Biochemist: The target is a HicB-like antitoxin domain-containing protein from Sulfurimonas: MCIMRNKKGNILKYVAFVFQDEDEFTAVVPDISGCIASDDTEEEACEAVLDAVELCLEDEELPRANTLEYFTDEVLNKLGLPLNASKYIVDVEDEGYNSYGAKLLS

The starting design is an 88-residue minibinder: SEEEVERELEEAARILVELYREGRITFMQALRTFLRAINELAEEEEEEEEEEEEAASLSRSQRRRRRLRKYPGALARFQRELQEVMAQ

Where do they meet?

Structural biologist: Binder helix 2 lies against target Phe19, Val28, Ile36 and Leu79. Helix 4 covers target Ser33, Gly34 and Leu55, with arginines reaching nearby acidic residues. All structures and binding effects here are computed, not measured.

Biochemist: With that design as the reference, do the binder mutations p.Met28Ile, p.Leu35Gln and p.Leu75Glu improve or worsen binding?

Structural biologist: They worsen predicted binding greatly. Met28 nestles among target Phe19, Val28, Gly80 and Leu81 and hydrogen-bonds to the Leu79 backbone; Ile28 keeps only Phe19. Gln35 trades packing for a hydrogen bond to the target Ile36 backbone, Glu75 loses steady contact, and the binder shifts. Polar groups probably suit this greasy surface poorly.

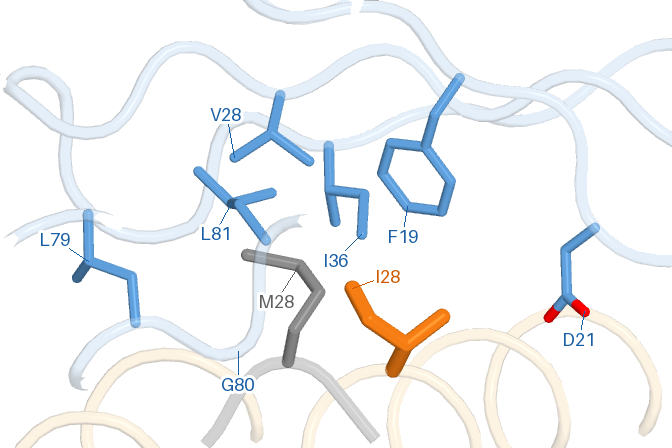
The p.Met28Ile mutation, old side chain gray and new orange, with target residues including Phe19, Val28 and Leu79 in blue. Throughout, dashed lines are the polar contacts of just the one model drawn; the text follows the consensus of the predictions, so the two can differ.

Biochemist: Does the p.Leu75Phe, p.Gln83Lys, p.Met86Ile design gain or lose affinity?

Structural biologist: It loses predicted affinity. Phe75 leaves target Gly34 and Ile36 for Leu55 and Cys56, and Ile86 lacks methionine's contact with target Lys78 and Leu79. Lys83 finds target Glu60, but the binder moves and its Arg32 loses packing.

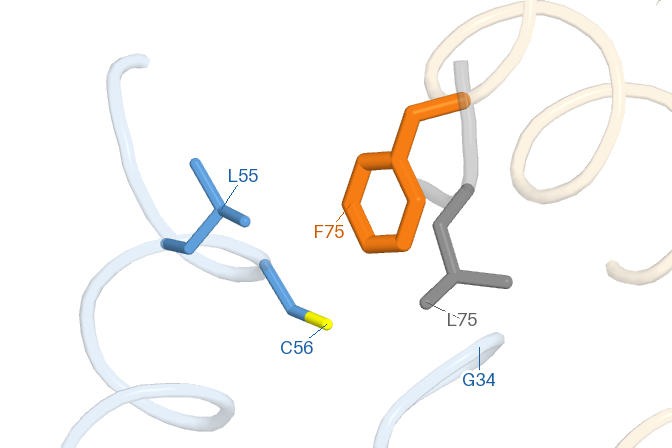
The p.Leu75Phe mutation near target Gly34, Leu55 and Cys56, with the old binder overlaid on the new pose.

Biochemist: Do p.Arg69Asn, p.Leu75His and p.Gln83Trp reduce affinity?

Structural biologist: Yes, predicted affinity falls sharply. No reliable binding arrangement emerges, so the cause is unclear. The design does give up Arg69, which pairs with target Glu58, and the nonpolar Leu75.

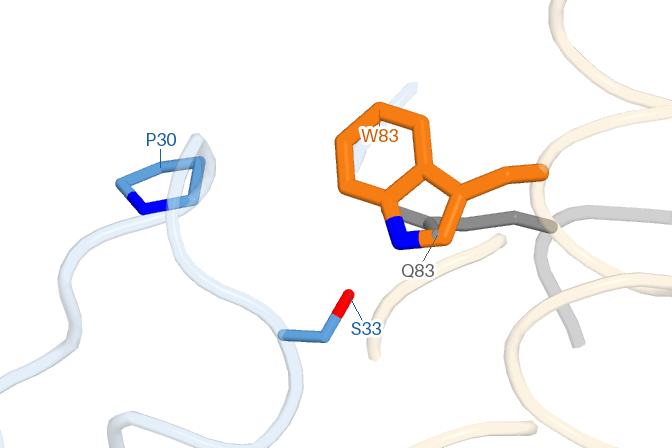
The p.Gln83Trp mutation with target Pro30 and Ser33.

Biochemist: Would p.Phe27Ile, p.Leu68Glu and p.Arg80Ala bind better or worse than the reference?

Structural biologist: Far worse, by prediction. Ile27 still touches target Leu79, but Ala80 loses target Ser33. Leu68 rests on target Asp51, Ala52 and Leu55, whereas Glu68 hydrogen-bonds to Ser38 instead. A carboxylate plausibly fits badly on a nonpolar patch bordered by acid.

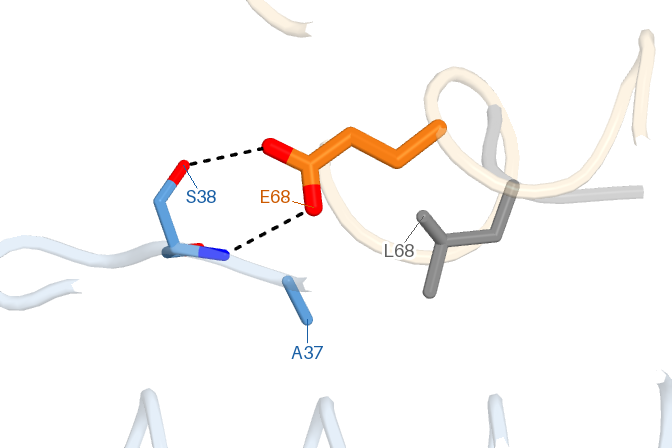
The p.Leu68Glu mutation near target Ala37 and Ser38, with the old binder overlaid on the new pose.

Biochemist: Do p.Phe27Leu, p.Gln79Met and p.Met86Lys help or hurt?

Structural biologist: They are predicted to hurt badly, leaving no trustworthy pose to interpret. In the reference, Phe27 and Met86 both touch target Leu79, and Gln79 hydrogen-bonds to the target backbone at Pro30 and Gly34, which methionine's side chain cannot mimic.

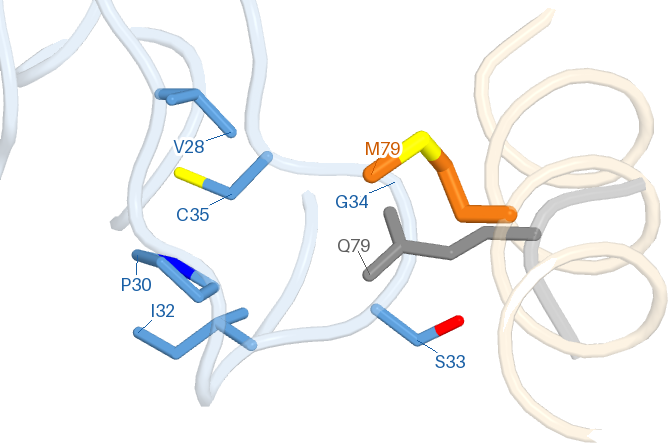
The p.Gln79Met mutation with target Pro30, Ser33 and Gly34.

Biochemist: Is affinity gained or lost with p.Met28Leu, p.Leu35Tyr and p.Leu68Glu?

Structural biologist: Lost, in the model. Leu28 preserves much of methionine's packing but misses target Val28, and Glu68 retains only target Leu55. Tyr35 adds a hydrogen bond to the target Ser38 backbone, but the binder shifts and its salt bridges rearrange.

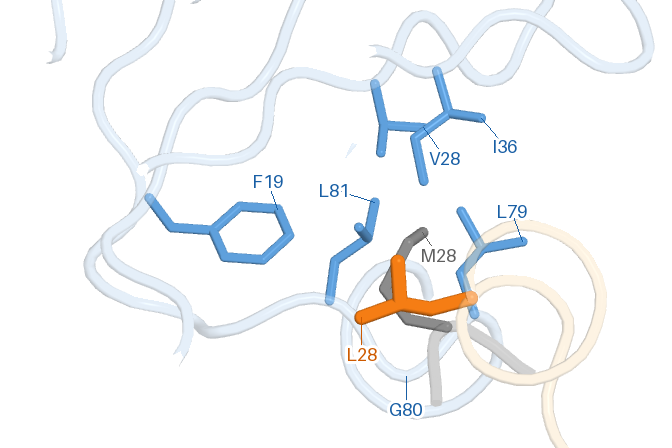
The p.Met28Leu mutation with target Phe19, Val28, Leu79 and Leu81.

Biochemist: Do p.Arg32Met, p.Leu35Val and p.Arg60Val weaken binding?

Structural biologist: Yes, computed affinity decreases. Met32 still touches target Phe19 but cannot form arginine's salt bridge with Asp21, and Val60 loses the bridge to target Glu44. Val35 only grazes target Ile36, suggesting it is too short to replace leucine.

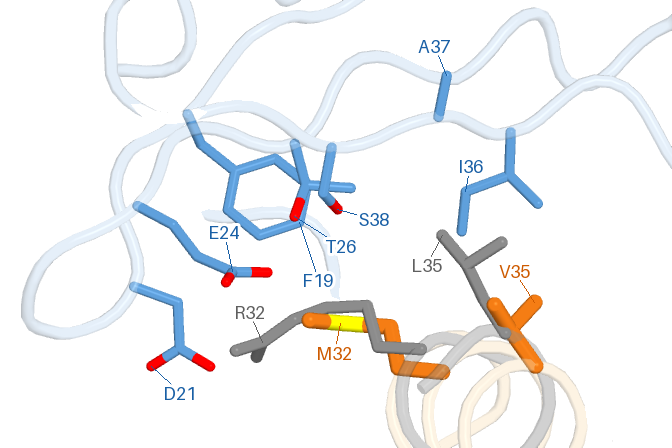
The p.Arg32Met and p.Leu35Val mutations with target Phe19, Asp21 and Ile36.

Biochemist: Would p.Leu31Phe, p.Arg32Met and p.Arg65Lys do better or worse than the reference?

Structural biologist: Much worse, the prediction says, and it offers no dependable complex. Phenylalanine adds bulk where Leu31 meets target Ile36, and lysine shortens the side chain bridging target Asp51 and Glu54, but neither can be singled out.

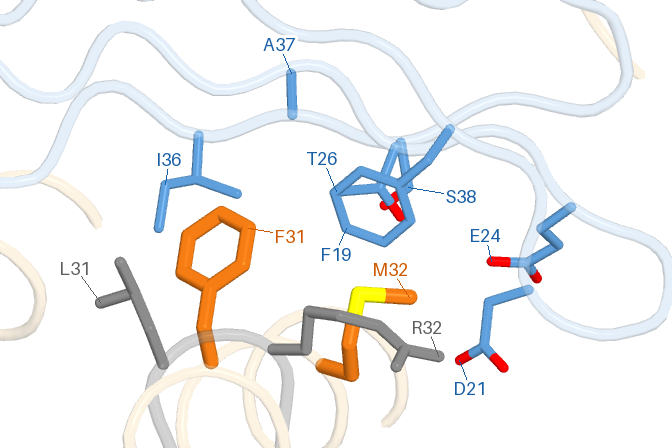
The p.Arg32Met and p.Leu31Phe mutations with target Phe19, Asp21 and Ile36.

Biochemist: Is binding improved or worsened by p.Phe27Met, p.Leu35Ser and p.Arg65Glu?

Structural biologist: Greatly worsened, as modelled. Met27 keeps target Leu79 and adds Pro30, but little Ser35 loses target Ile36 and Ala37, and the pose changes. Glu65 puts negative charge beside target Asp51, probably turning attraction into repulsion.

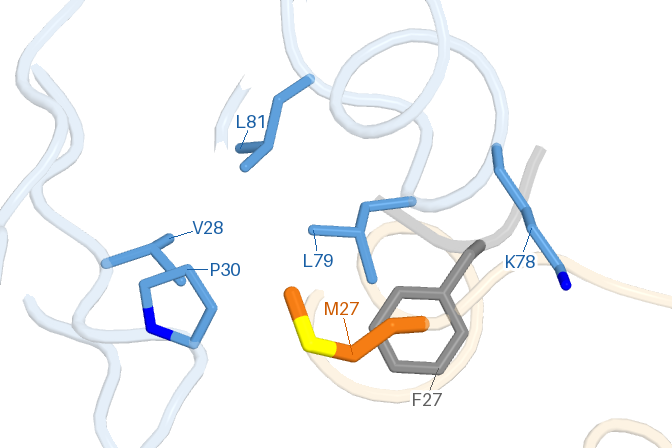
The p.Phe27Met mutation with target Pro30 and Leu79.

Biochemist: Does the p.Glu6Ile, p.Arg32Ile, p.Leu75Ala design gain or lose affinity?

Structural biologist: It is expected to lose affinity. Position 6 makes no lasting contact either way. Ile32 packs against target Phe19 and Thr26, while binder Arg36 takes over the bridge to Asp21. Ala75 keeps target Gly34 but no longer reaches Ile36, and binder Arg64 loses target Asp39 and Ala48.

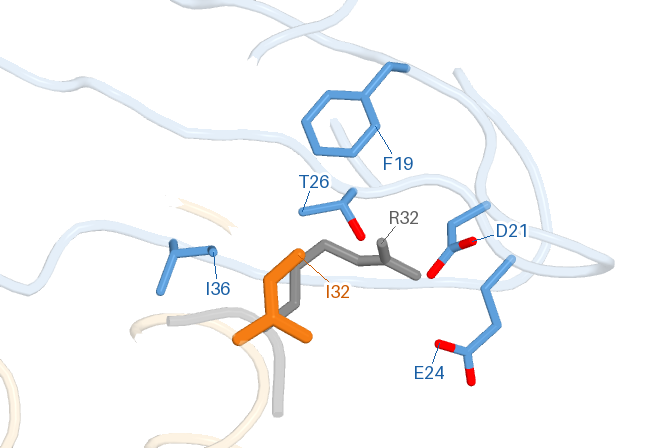
The p.Arg32Ile mutation with target Phe19, Asp21 and Thr26.

Biochemist: Do p.Arg32Asn, p.Arg64Tyr and p.Gln79Asn lower affinity?

Structural biologist: Yes, predicted affinity drops steeply. Asn32 abandons target Phe19, Asp21 and Thr26. Tyr64 touches target Ile36 but sacrifices salt bridges to Asp39 and Glu47. Asn79 still hydrogen-bonds to the target backbone, at Ser33 and Gly34, in a shifted pose.

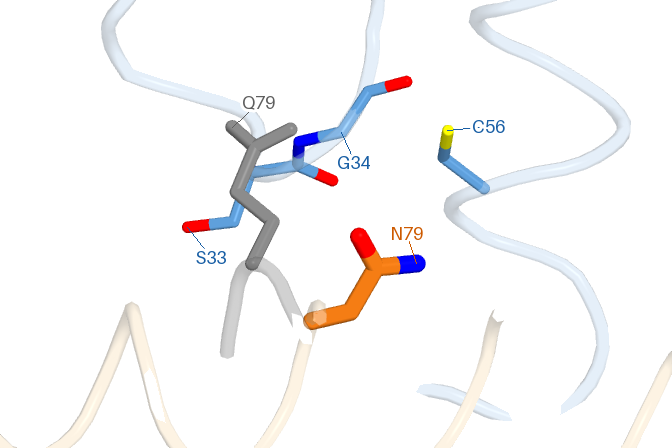
The p.Gln79Asn mutation near target Ser33 and Gly34, with the old binder overlaid on the new pose.

Biochemist: Would p.Arg32Ile, p.Pro72Val and p.Gln79Ala bind better or worse than the reference?

Structural biologist: Better, by prediction, so this design becomes the reference. Pro72 has no steady contact, whereas Val72 packs against target Leu55 and Cys56; removing proline may also steady helix 4. Ile32 keeps target Phe19, and binder Arg36 pairs with Asp21 and Glu22. Ala79 stays on target Ser33 without glutamine's hydrogen bonds. Since Ile32 also appears in a losing design, Val72 is a tempting explanation, but it is never tested alone.

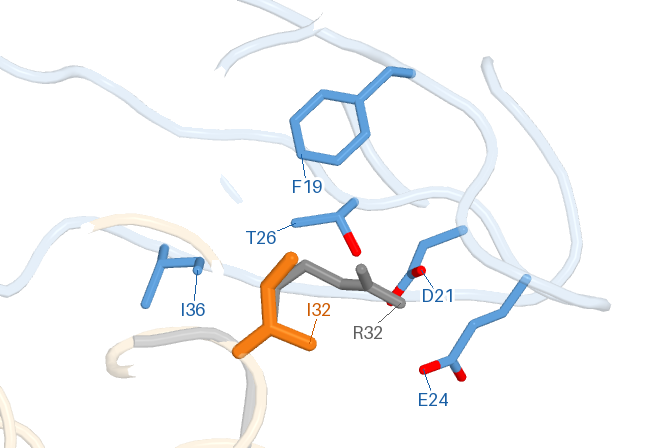
The p.Arg32Ile mutation with target Phe19, Asp21 and Ile36.

Biochemist: On that background, do p.Leu35Met, p.Ala76Leu and p.Ala79Thr improve or worsen binding?

Structural biologist: Neither; the prediction looks neutral, and the reference stays. Met35 keeps leucine's partners and adds target Ser38, Leu76 meets target Ser33, and Thr79 hydrogen-bonds to the target Gly34 backbone. Those gains may be offset as binder Met28 loses Phe19 and binder Leu75 loses Gly34.

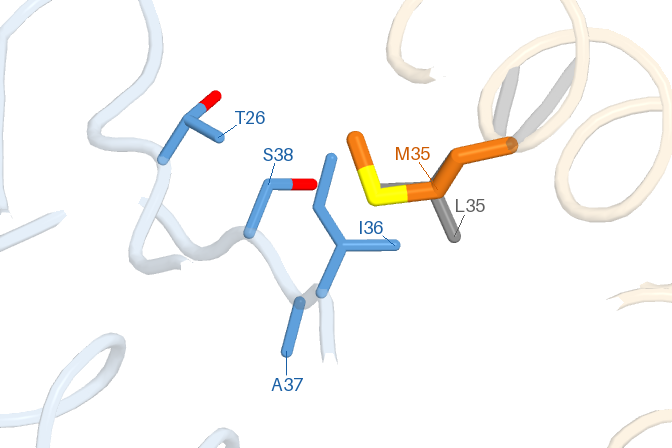
The p.Leu35Met mutation with target Ile36, Ala37 and Ser38.

Biochemist: Do p.Met28Phe, p.Ile32Leu and p.Leu68Trp gain or lose affinity?

Structural biologist: They lose computed affinity. Phe28 picks up target Pro30 and Leu32 moves to target Ile36, but both let go of Phe19. Trp68 leaves target Asp51 and Leu55 for Ile36 and Ala37. Shape seems to matter here, beyond being hydrophobic.

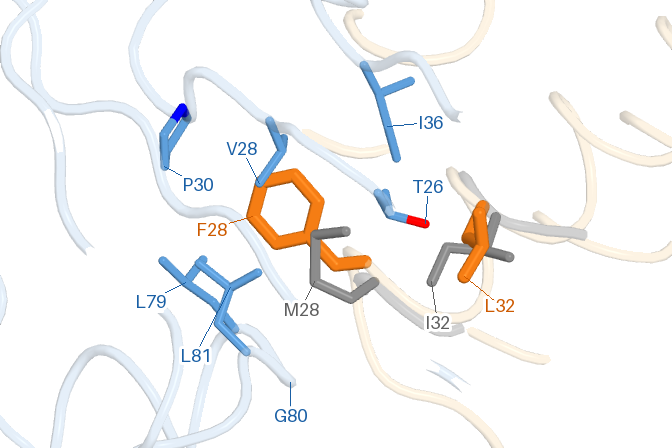
The p.Met28Phe and p.Ile32Leu mutations with target Val28, Pro30 and Ile36.

Biochemist: Do p.Met28Leu, p.Leu31Phe and p.Ala76Gly reduce affinity?

Structural biologist: Yes, greatly, in the model. Leu28 again misses target Val28, and binder Phe27 loses target Leu79, although Phe31 gains packing on target Gly34 and Ile36. Gly76, like alanine, hardly touches the target. The contacts don't fully explain so large a drop; glycine may loosen the helix.

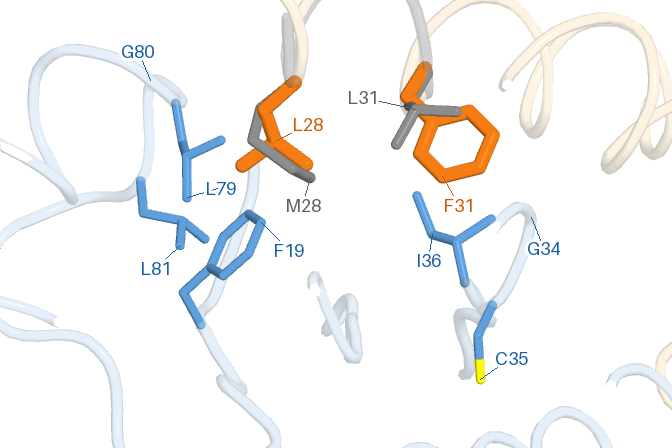
The p.Met28Leu and p.Leu31Phe mutations with target Phe19, Gly34 and Ile36.

Biochemist: Would p.Asn39Tyr, p.Ala76Lys and p.Gln83Glu bind better or worse than the reference?

Structural biologist: Better, by prediction, and all are carried forward. Unlike Asn39, Tyr39 engages the target, hydrogen-bonding to the Ser38 backbone. Lys76 reaches where alanine cannot, forming a salt bridge with target Glu60 and a hydrogen bond to the Cys56 backbone. Glu83 keeps glutamine's hydrogen bond to target Ser33. Longer side chains probably help by reaching unused polar partners, though their separate contributions are unknown.

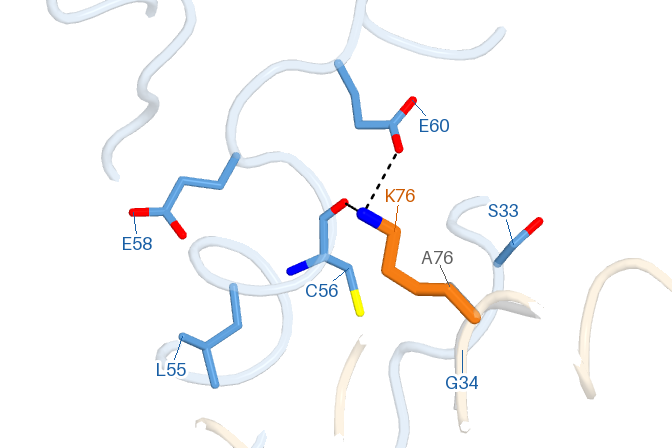
The p.Ala76Lys mutation with target Cys56 and Glu60.

Biochemist: Which design is best overall?

Structural biologist: That one, combining p.Arg32Ile, p.Asn39Tyr, p.Pro72Val, p.Ala76Lys, p.Gln79Ala and p.Gln83Glu. It has a confidently modelled interface and is predicted to bind far better than the start: SEEEVERELEEAARILVELYREGRITFMQALITFLRAIYELAEEEEEEEEEEEEAASLSRSQRRRRRLRKYVGALKRFARELEEVMAQ

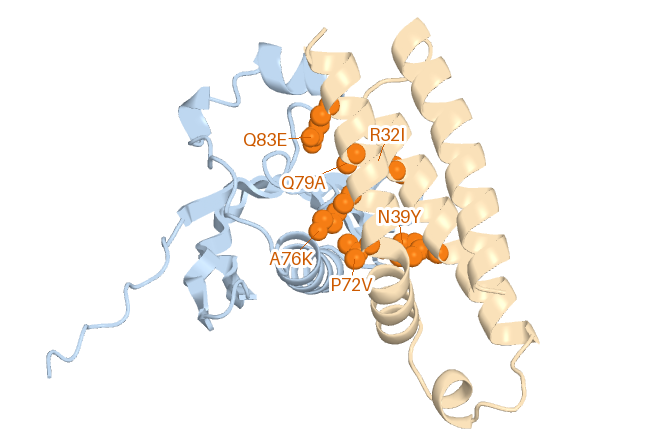
The whole final complex, target pale blue and binder pale orange, with side chains that differ from the start as orange spheres.

Biochemist: What does this target want from a binder?

Structural biologist: The predictions favor a fitted hydrophobic center with a positive rim. On binder helix 2, that means Phe27 against target Leu79, flexible Met28 reaching target Phe19 and Val28, Ile32 on target Phe19, and leucine or perhaps methionine at 35 over target Ile36. On helix 4, Leu68 and Val72 cover target Leu55, Leu75 sits on target Gly34 and Ile36, and Met86 meets target Leu79.

Around these, binder Arg36, Arg60, Arg64, Arg65, Lys76 and Arg80 pair with target carboxylates, while binder Tyr39 and Glu83 supply hydrogen bonds.

The predictions disfavor acids at binder positions 65, 68 and 75, short side chains at 35, added bulk at 31, 68 or 75, and the replacements tried for Phe27 and Met28. Because mutations always come in groups, each preference is an inference.